# Fitting an Antibody Fv to a Helix-Turn-Helix Surface

A surface that mixes charged side chains, exposed backbone and small hydrophobic patches poses a chemical problem: a binder must compensate for the water it strips from polar groups while fitting the nonpolar ones between them. The target here is a DNA-binding helix-turn-helix protein from the Terrabacteria group, and the binder is an antibody Fv. All structures and binding outcomes below are computed, not measured.

Target sequence: MKTLKEVREAKGVKQLAVANYLGISRQTYAAYEQNQDQMSIEQARAVCKFLGCKVADIFLPQEVC

Starting design: VH: QVQLVQSGAEVKKPGSSVKVSCKASGGSISDSRLSWVRQAPGQGLEWMGWINPVLGKTNYAQKFQGRVIITADESSNTAYMELNSLKSEDTAVYYCAKSFYEDESDSDDGDETLKVIWGQGTMVTVSS VL: DIVLTQTPLSLPVSLGDQASISCRSSQSLLNSDGNTMLHWYLQKPGQSPKLLIYKVSNRASGVPDRFSGSGSGTDFTLKISRVEAEDLGVYFCSQDDPDSRGTFGAGTKLELK

This is the structural model for those sequences.
Amino acid sequence: MKTLKEVREAKGVKQLAVANYLGISRQTYAAYEQNQDQMSIEQARAVCKFLGCKVADIFLPQEVC
Amino acid sequence: QVQLVQSGAEVKKPGSSVKVSCKASGGSISDSRLSWVRQAPGQGLEWMGWINPVLGKTNYAQKFQGRVIITADESSNTAYMELNSLKSEDTAVYYCAKSFYEDESDSDDGDETLKVIWGQGTMVTVSS
Amino acid sequence: DIVLTQTPLSLPVSLGDQASISCRSSQSLLNSDGNTMLHWYLQKPGQSPKLLIYKVSNRASGVPDRFSGSGSGTDFTLKISRVEAEDLGVYFCSQDDPDSRGTFGAGTKLELK
């Protein structure tokens, strides 16, 4: 499972571009990268659409053995 | 560079509705917030509302609440403003505008510059 | 909604004069991110507005350094150190916040004496 920050950086996308897309400040988006649980389901889907990735690849629940 | 092109001038009767379009080119309509602003002849600017196209979230000025509907269609790259129950006081030029921040440094902590791109305006005349 | 009050509404000047325009808000514009989303626009006849100053004091791209903005909380000022013919028009202050409704001041017409 990859973090939101890792996927964004791998795509070469700045935090500011995602912030503009979501209509929030860069500071707010940076806080979301530190704690992804703060994002709404709609925001998570939007960010994954913007980055071209799957929600499941970033927002997976804890692995179960 | 994003550009905004609005639909043509309209003449409407009181009590009718108008729907003004705002088509983006050189960028996506959903890359940032889009606002609608109007200006009656010889008067100041009046903010009507904004839309965040990707989330479908809108926020309308109290004056227009219940009369204005702002929408966006990603497939046509176009935003719309619909104003209902028109009165002569609604005669104005209607503008769409997109605002977004750019950072020309390599750092996420660099200086952010605000850019605002305006459409050319659409004259709506309401007369009996 | 937040009310922005501009003074004066009309400002007659001679070219080369200093000009100062006030914008006062009905409540503090400092948001929870520590930003103050107060902006200044110039509109010339027959044109769309153009951004001059954003977030109180930052000049937009291509705006000459004779324009400066200042203020905090509820009181804000736009200054032009030496008015040129191209500066004539109507100046608007505006406020917006990502989670709030935007507003404009009534405008200040900068015109020749």

The prefixes H: and L: mark the binder's heavy and light chains, each numbered sequentially; unprefixed residues belong to the target. Each step is built on and compared with the baseline, the best design so far, and its substitutions carry forward only where stated.

## 1. CDR-H2 and CDR-L1

For H:L55N with L:D33W, the predicted binding verdict is unfavorable. H:Leu55 rests against Glu42 and Gln43, whereas asparagine hydrogen-bonds to the backbone of Lys49 and Phe50. L:Trp33 trades a hydrogen bond with Ser25 for a largely hydrophobic patch including Leu22, Ile24 and Met39. These contacts belong to a different, apparently poorer, binding orientation.

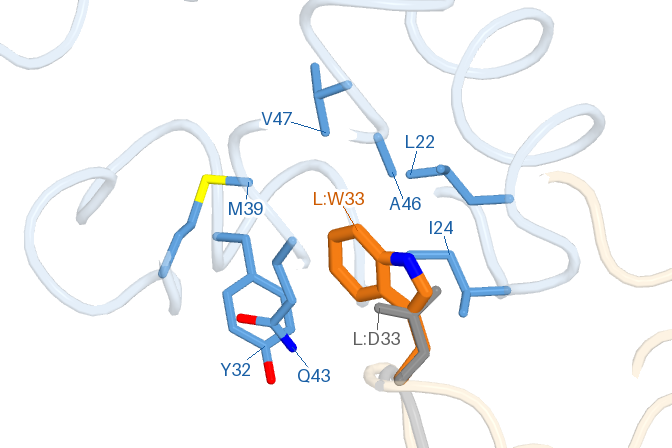
L:D33W near Leu22, Ile24 and Met39, with the old binder overlaid on the new pose (old side chain gray, new orange, target blue). In every panel, a dashed line is a polar contact in that particular model; the discussion ignores those that don't recur across predictions.

## 2. CDR-H1 and CDR-H3

The binder bearing H:R33A, H:E102R, H:D103T and H:D108R is predicted to stick less well than the baseline. H:Ala33 and H:Arg102 remain peripheral, and H:Thr103 settles against Lys14. H:Arg108 forfeits the aspartate's salt bridge to Arg8, contact with Gln15 and backbone hydrogen bond to Arg26. Positive charge plausibly suits this basic patch poorly.

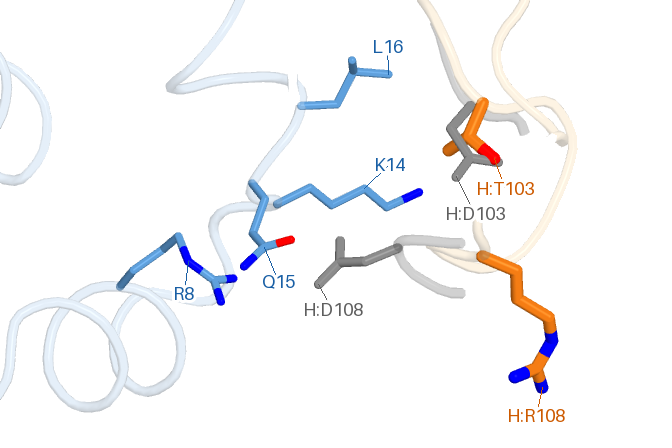
H:D108R and H:D103T with Arg8, Lys14, Gln15 and Leu16.

## 3. All three heavy-chain loops

With H:D31L, H:L55I, H:Y101I and H:S105L, the modelled binder holds the target far less firmly. The original residues engage Tyr21, Glu42, Gln43, Leu16, Asn20 and Lys14. The variant cannot be placed reliably, so no particular contact can be blamed.

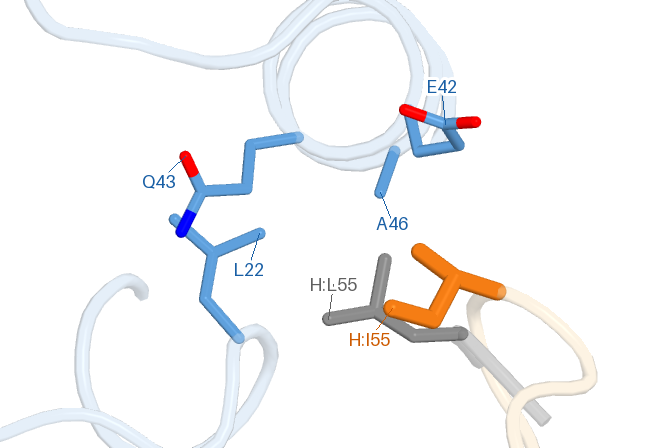
H:L55I with Leu22, Glu42, Gln43 and Ala46.

## 4. CDR-H3

Under H:Y101W, predicted binding stays about level. Both aromatic residues lie against Leu16 and hydrogen-bond to Asn20 through their backbone, so the larger ring seems to add little.

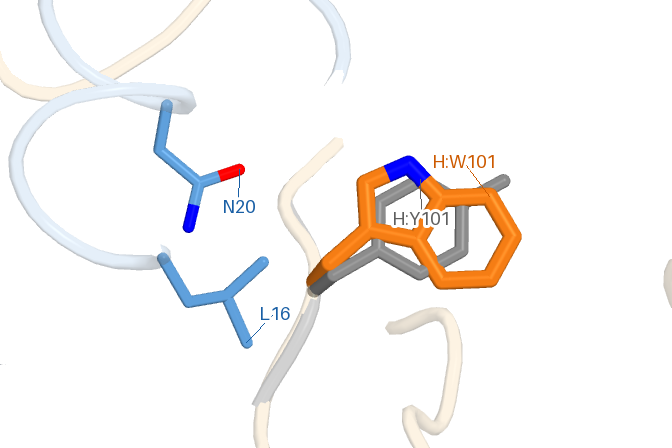
H:Y101W beside Leu16 and Asn20.

## 5. CDR-H1 and CDR-H3

Carrying H:S32H and H:D108S, the computed complex appears less stable than the baseline. H:His32 makes fuller contact with Asn20, but H:Ser108 lets go of Arg8, Gln15 and Arg26, and H:Asp31 loses its backbone bond to Tyr21. Removing the acid facing Arg8 is again a plausible cost.

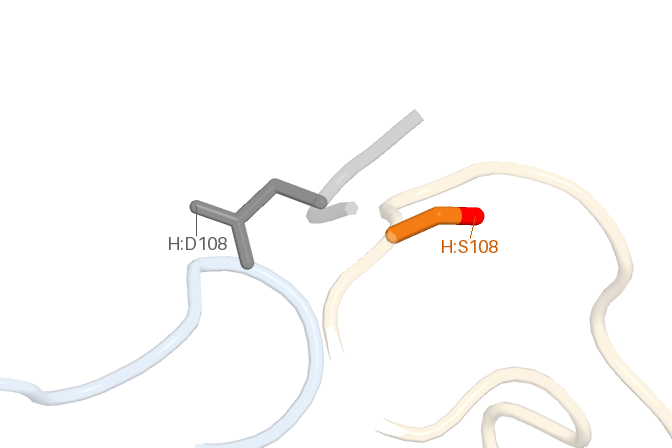
H:D108S, with the old binder overlaid on the new pose.

## 6. CDR-H2

For H:N52V, the predicted verdict is strongly favorable. Asparagine hydrogen-bonds to the Leu22 backbone, whereas valine packs against Leu22 and Gly23. The amide's bond probably repays too little of its desolvation cost, while a compact hydrocarbon covers this spot cheaply. H:N52V enters the baseline.

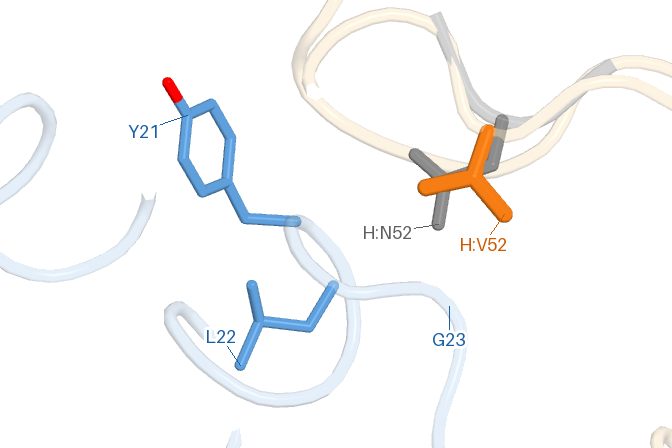
H:N52V beside Tyr21, Leu22 and Gly23.

## 7. CDR-H1 and CDR-H3

The binder bearing H:D31Y and H:D103V is expected to stick far worse than the baseline. The two aspartates use their backbones to bond with Tyr21 and Lys14, respectively. No dependable arrangement emerges for the variant, leaving the cause unresolved.

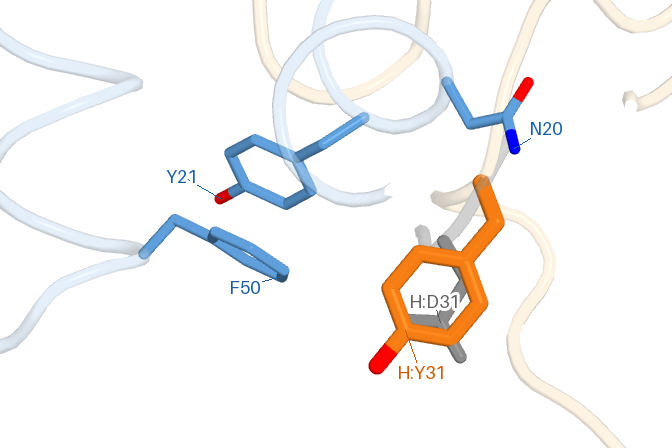
H:D31Y with Asn20, Tyr21 and Phe50.

## 8. CDR-H1 and CDR-H3

With H:S30R and H:D103L, the predicted hold is much weaker. H:Ser30 only grazes Tyr21, whereas arginine bonds to the Gly12 backbone in a shifted pose. H:Leu103 loses the backbone bond to Lys14, and H:Val54 leaves Ala46. The displacement may cost more than the new bond returns.

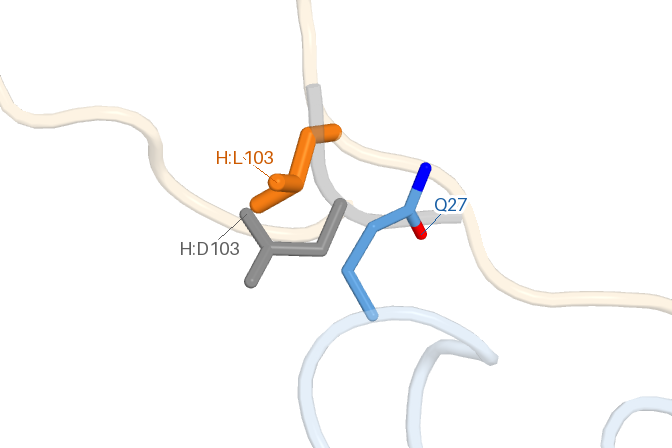
H:D103L near Gln27, with the old binder overlaid on the new pose.

## 9. CDR-H2, CDR-H3 and CDR-L1

Under H:L55V, H:E102F, H:S105Y and L:N35Y, computed binding falls sharply. The shorter H:Val55 keeps Glu42 but loses Gln43, and L:Tyr35 gives up a hydrogen bond to Gln27. H:Phe102, like the glutamate, merely brushes Leu16, while H:Tyr105 loses a faint contact with Lys14. The added rings seem to offer no compensation.

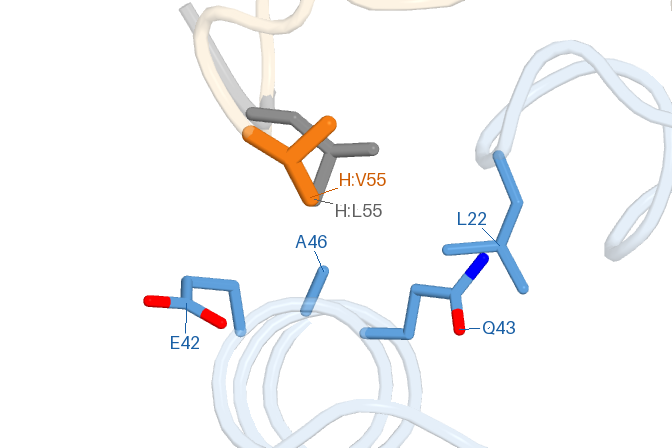
H:L55V with Leu22, Glu42, Gln43 and Ala46.

## 10. CDR-H3 and CDR-L1

Carrying H:D103F and L:N35I, the modelled complex appears less stable than the baseline. H:Phe103 exchanges the backbone bond to Lys14 for packing against Lys14 and Leu16. L:Ile35 touches Gln27 but cannot replace asparagine's hydrogen bond, possibly leaving that target amide unsatisfied.

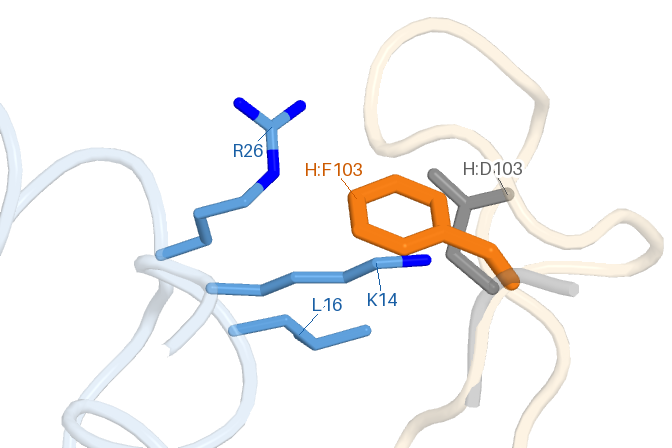
H:D103F with Lys14, Leu16 and Arg26.

## 11. CDR-H1 and CDR-L1

For H:S32I with L:D33E, the computed verdict is strongly unfavorable. L:Glu33 preserves hydrogen bonds to Ser25 and Thr28, and L:Pro98 gains contact with Ile24. H:Ile32 presses on Asn20, which serine only skims, while H:Phe100 loses its packing there. Crowding is possible, but the contacts hardly explain so large a decline.

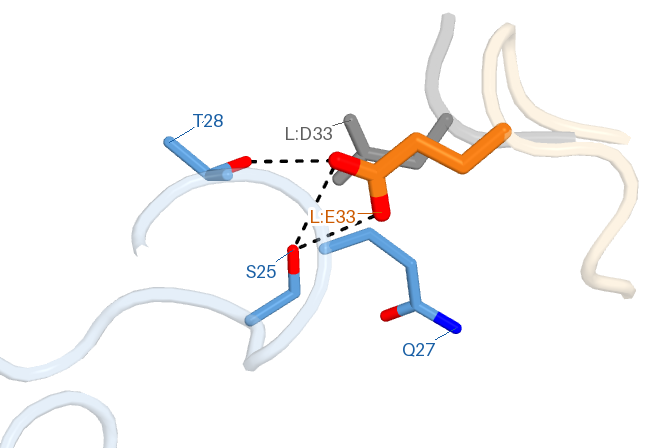
L:D33E with Ser25, Gln27 and Thr28.

## 12. CDR-H3 and CDR-L3

The binder bearing H:Y101W and L:P98Y is predicted to stick better than the baseline. L:Pro98 scarcely reaches Gly23, whereas tyrosine spreads across Gly23, Ile24 and Ser25. H:Trp101 keeps the Leu16 and Asn20 contacts and is neutral alone in step 4, so the light-chain ring is the likelier source of the gain. Both substitutions carry forward.

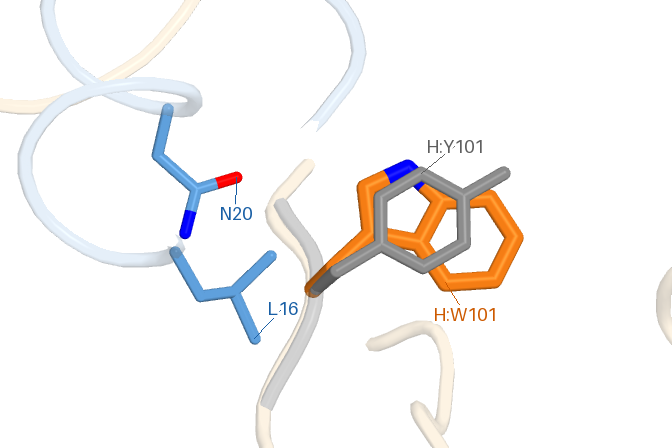
H:Y101W beside Leu16 and Asn20.

## 13. CDR-H1, CDR-H3 and CDR-L3

With H:D31F, H:S32G, H:F100T and L:Y98L, the modelled binder holds far less firmly. H:Phe31 swaps the backbone bond to Tyr21 for packing on Asn20, Tyr21 and Phe50. H:Gly32 replaces packing on Asn20 with a backbone bond, and H:Thr100 stays marginal. L:Leu98 covers only Ile24. New hydrogen bonds from H:Arg33 to Gly23 and L:Asn35 to Gln27 apparently cannot offset the losses.

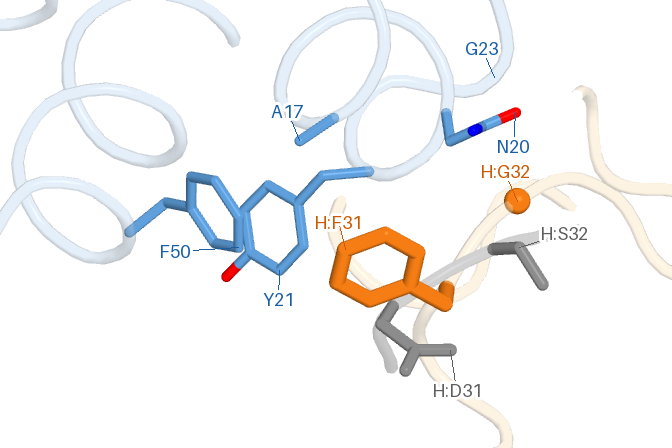
H:D31F and H:S32G with Asn20, Tyr21 and Phe50.

## 14. CDR-H3

Under H:D109Y, predicted binding is essentially unchanged. H:Asp109, initially paired with Arg26, has no lasting contact in this baseline, and tyrosine only brushes that arginine. L:Tyr98 slips off Gly23 without evident cost.

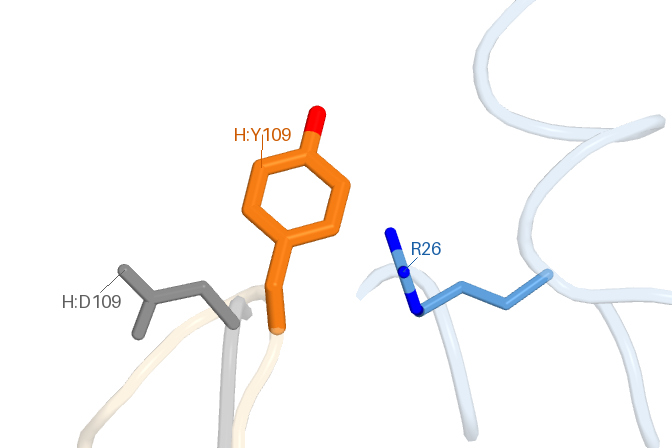
H:D109Y beside Arg26.

## 15. CDR-H2, CDR-H3 and CDR-L3

Carrying H:V54A, H:D103L, H:D108E and L:D96A, the computed complex appears more stable than the baseline. H:Ala54 keeps Tyr21 but releases Ala46, and H:Leu103 trades what is now a salt bridge with Lys14 for packing on Lys14 and Leu16. The longer H:Glu108 retains the Arg8 salt bridge and hydrogen bonds to Gln15 and Arg26, while its packing moves from Gln15 to Lys14. Neither L:Asp96 nor L:Ala96 makes steady contact.

Elsewhere, H:Arg33 gains a bond to the Gly23 backbone, and the H:Asp106 backbone gains one to Lys14. Closer enclosure of Lys14 may help, but no substitution is isolated, and H:D103L also accompanies the decline in step 8. All four carry forward.

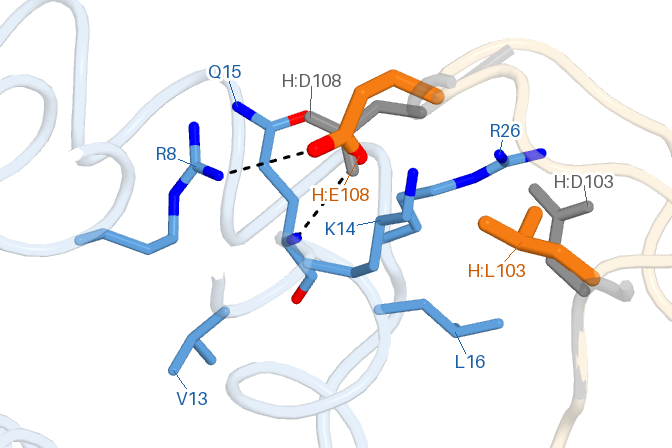
H:D108E and H:D103L with Arg8, Lys14, Gln15, Leu16 and Arg26.

## 16. CDR-H2

For H:A54W with H:L55N, the predicted verdict is unfavorable. H:Trp54 extends beyond Tyr21 to Leu22, Glu42, Gln43 and Ala46, and bonds to the Leu22 backbone. However, H:Asn55 abandons Glu42 and Gln43, and H:Val52 loses Leu22. The indole seems to take over surface that its neighbors already cover in the baseline.

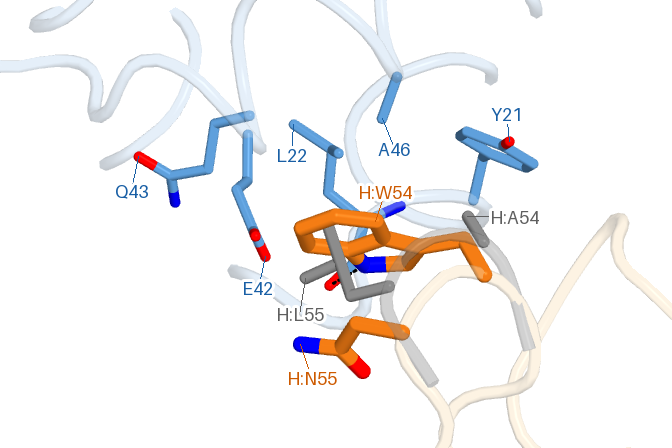
H:A54W and H:L55N with Tyr21, Leu22, Glu42, Gln43 and Ala46.

## The resulting design and the target's preferences

The best design overall comes from step 15 and is predicted to bind far better than the start. It carries H:N52V, H:V54A, H:Y101W, H:D103L, H:D108E, L:D96A and L:P98Y.

Final design: VH: QVQLVQSGAEVKKPGSSVKVSCKASGGSISDSRLSWVRQAPGQGLEWMGWIVPALGKTNYAQKFQGRVIITADESSNTAYMELNSLKSEDTAVYYCAKSFWELESDSEDGDETLKVIWGQGTMVTVSS VL: DIVLTQTPLSLPVSLGDQASISCRSSQSLLNSDGNTMLHWYLQKPGQSPKLLIYKVSNRASGVPDRFSGSGSGTDFTLKISRVEAEDLGVYFCSQADYDSRGTFGAGTKLELK

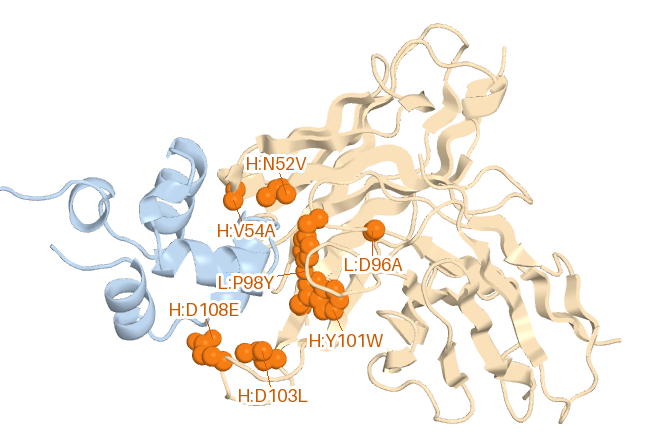
The final complex, with the target pale blue, the binder pale orange and side chains that differ from the start as orange spheres.

The predictions favor close packing over the stretch from Leu22 to Ser25: most clearly by the compact, nonpolar H:Val52, and probably by the aromatic L:Tyr98. Facing the basic patch, they favor acids, with H:Glu108 or H:Asp108 meeting Arg8, while the unvaried H:Glu112 pairs with Arg26 and, farther away, framework H:Glu74 pairs with Lys49. Leu16 accepts either H:Tyr101 or H:Trp101, whereas the value of H:Leu103 may depend on its neighbors.

They also favor retaining H:Asp31 with its backbone bond to Tyr21, the small H:Ser32, H:Leu55 against Glu42 and Gln43, and the short polar L:Asp33 and L:Asn35 near Ser25 and Gln27, although this evidence comes entirely from combined substitutions. They discourage removing the acid opposite Arg8 and adding bulk that gains contacts only by displacing existing ones.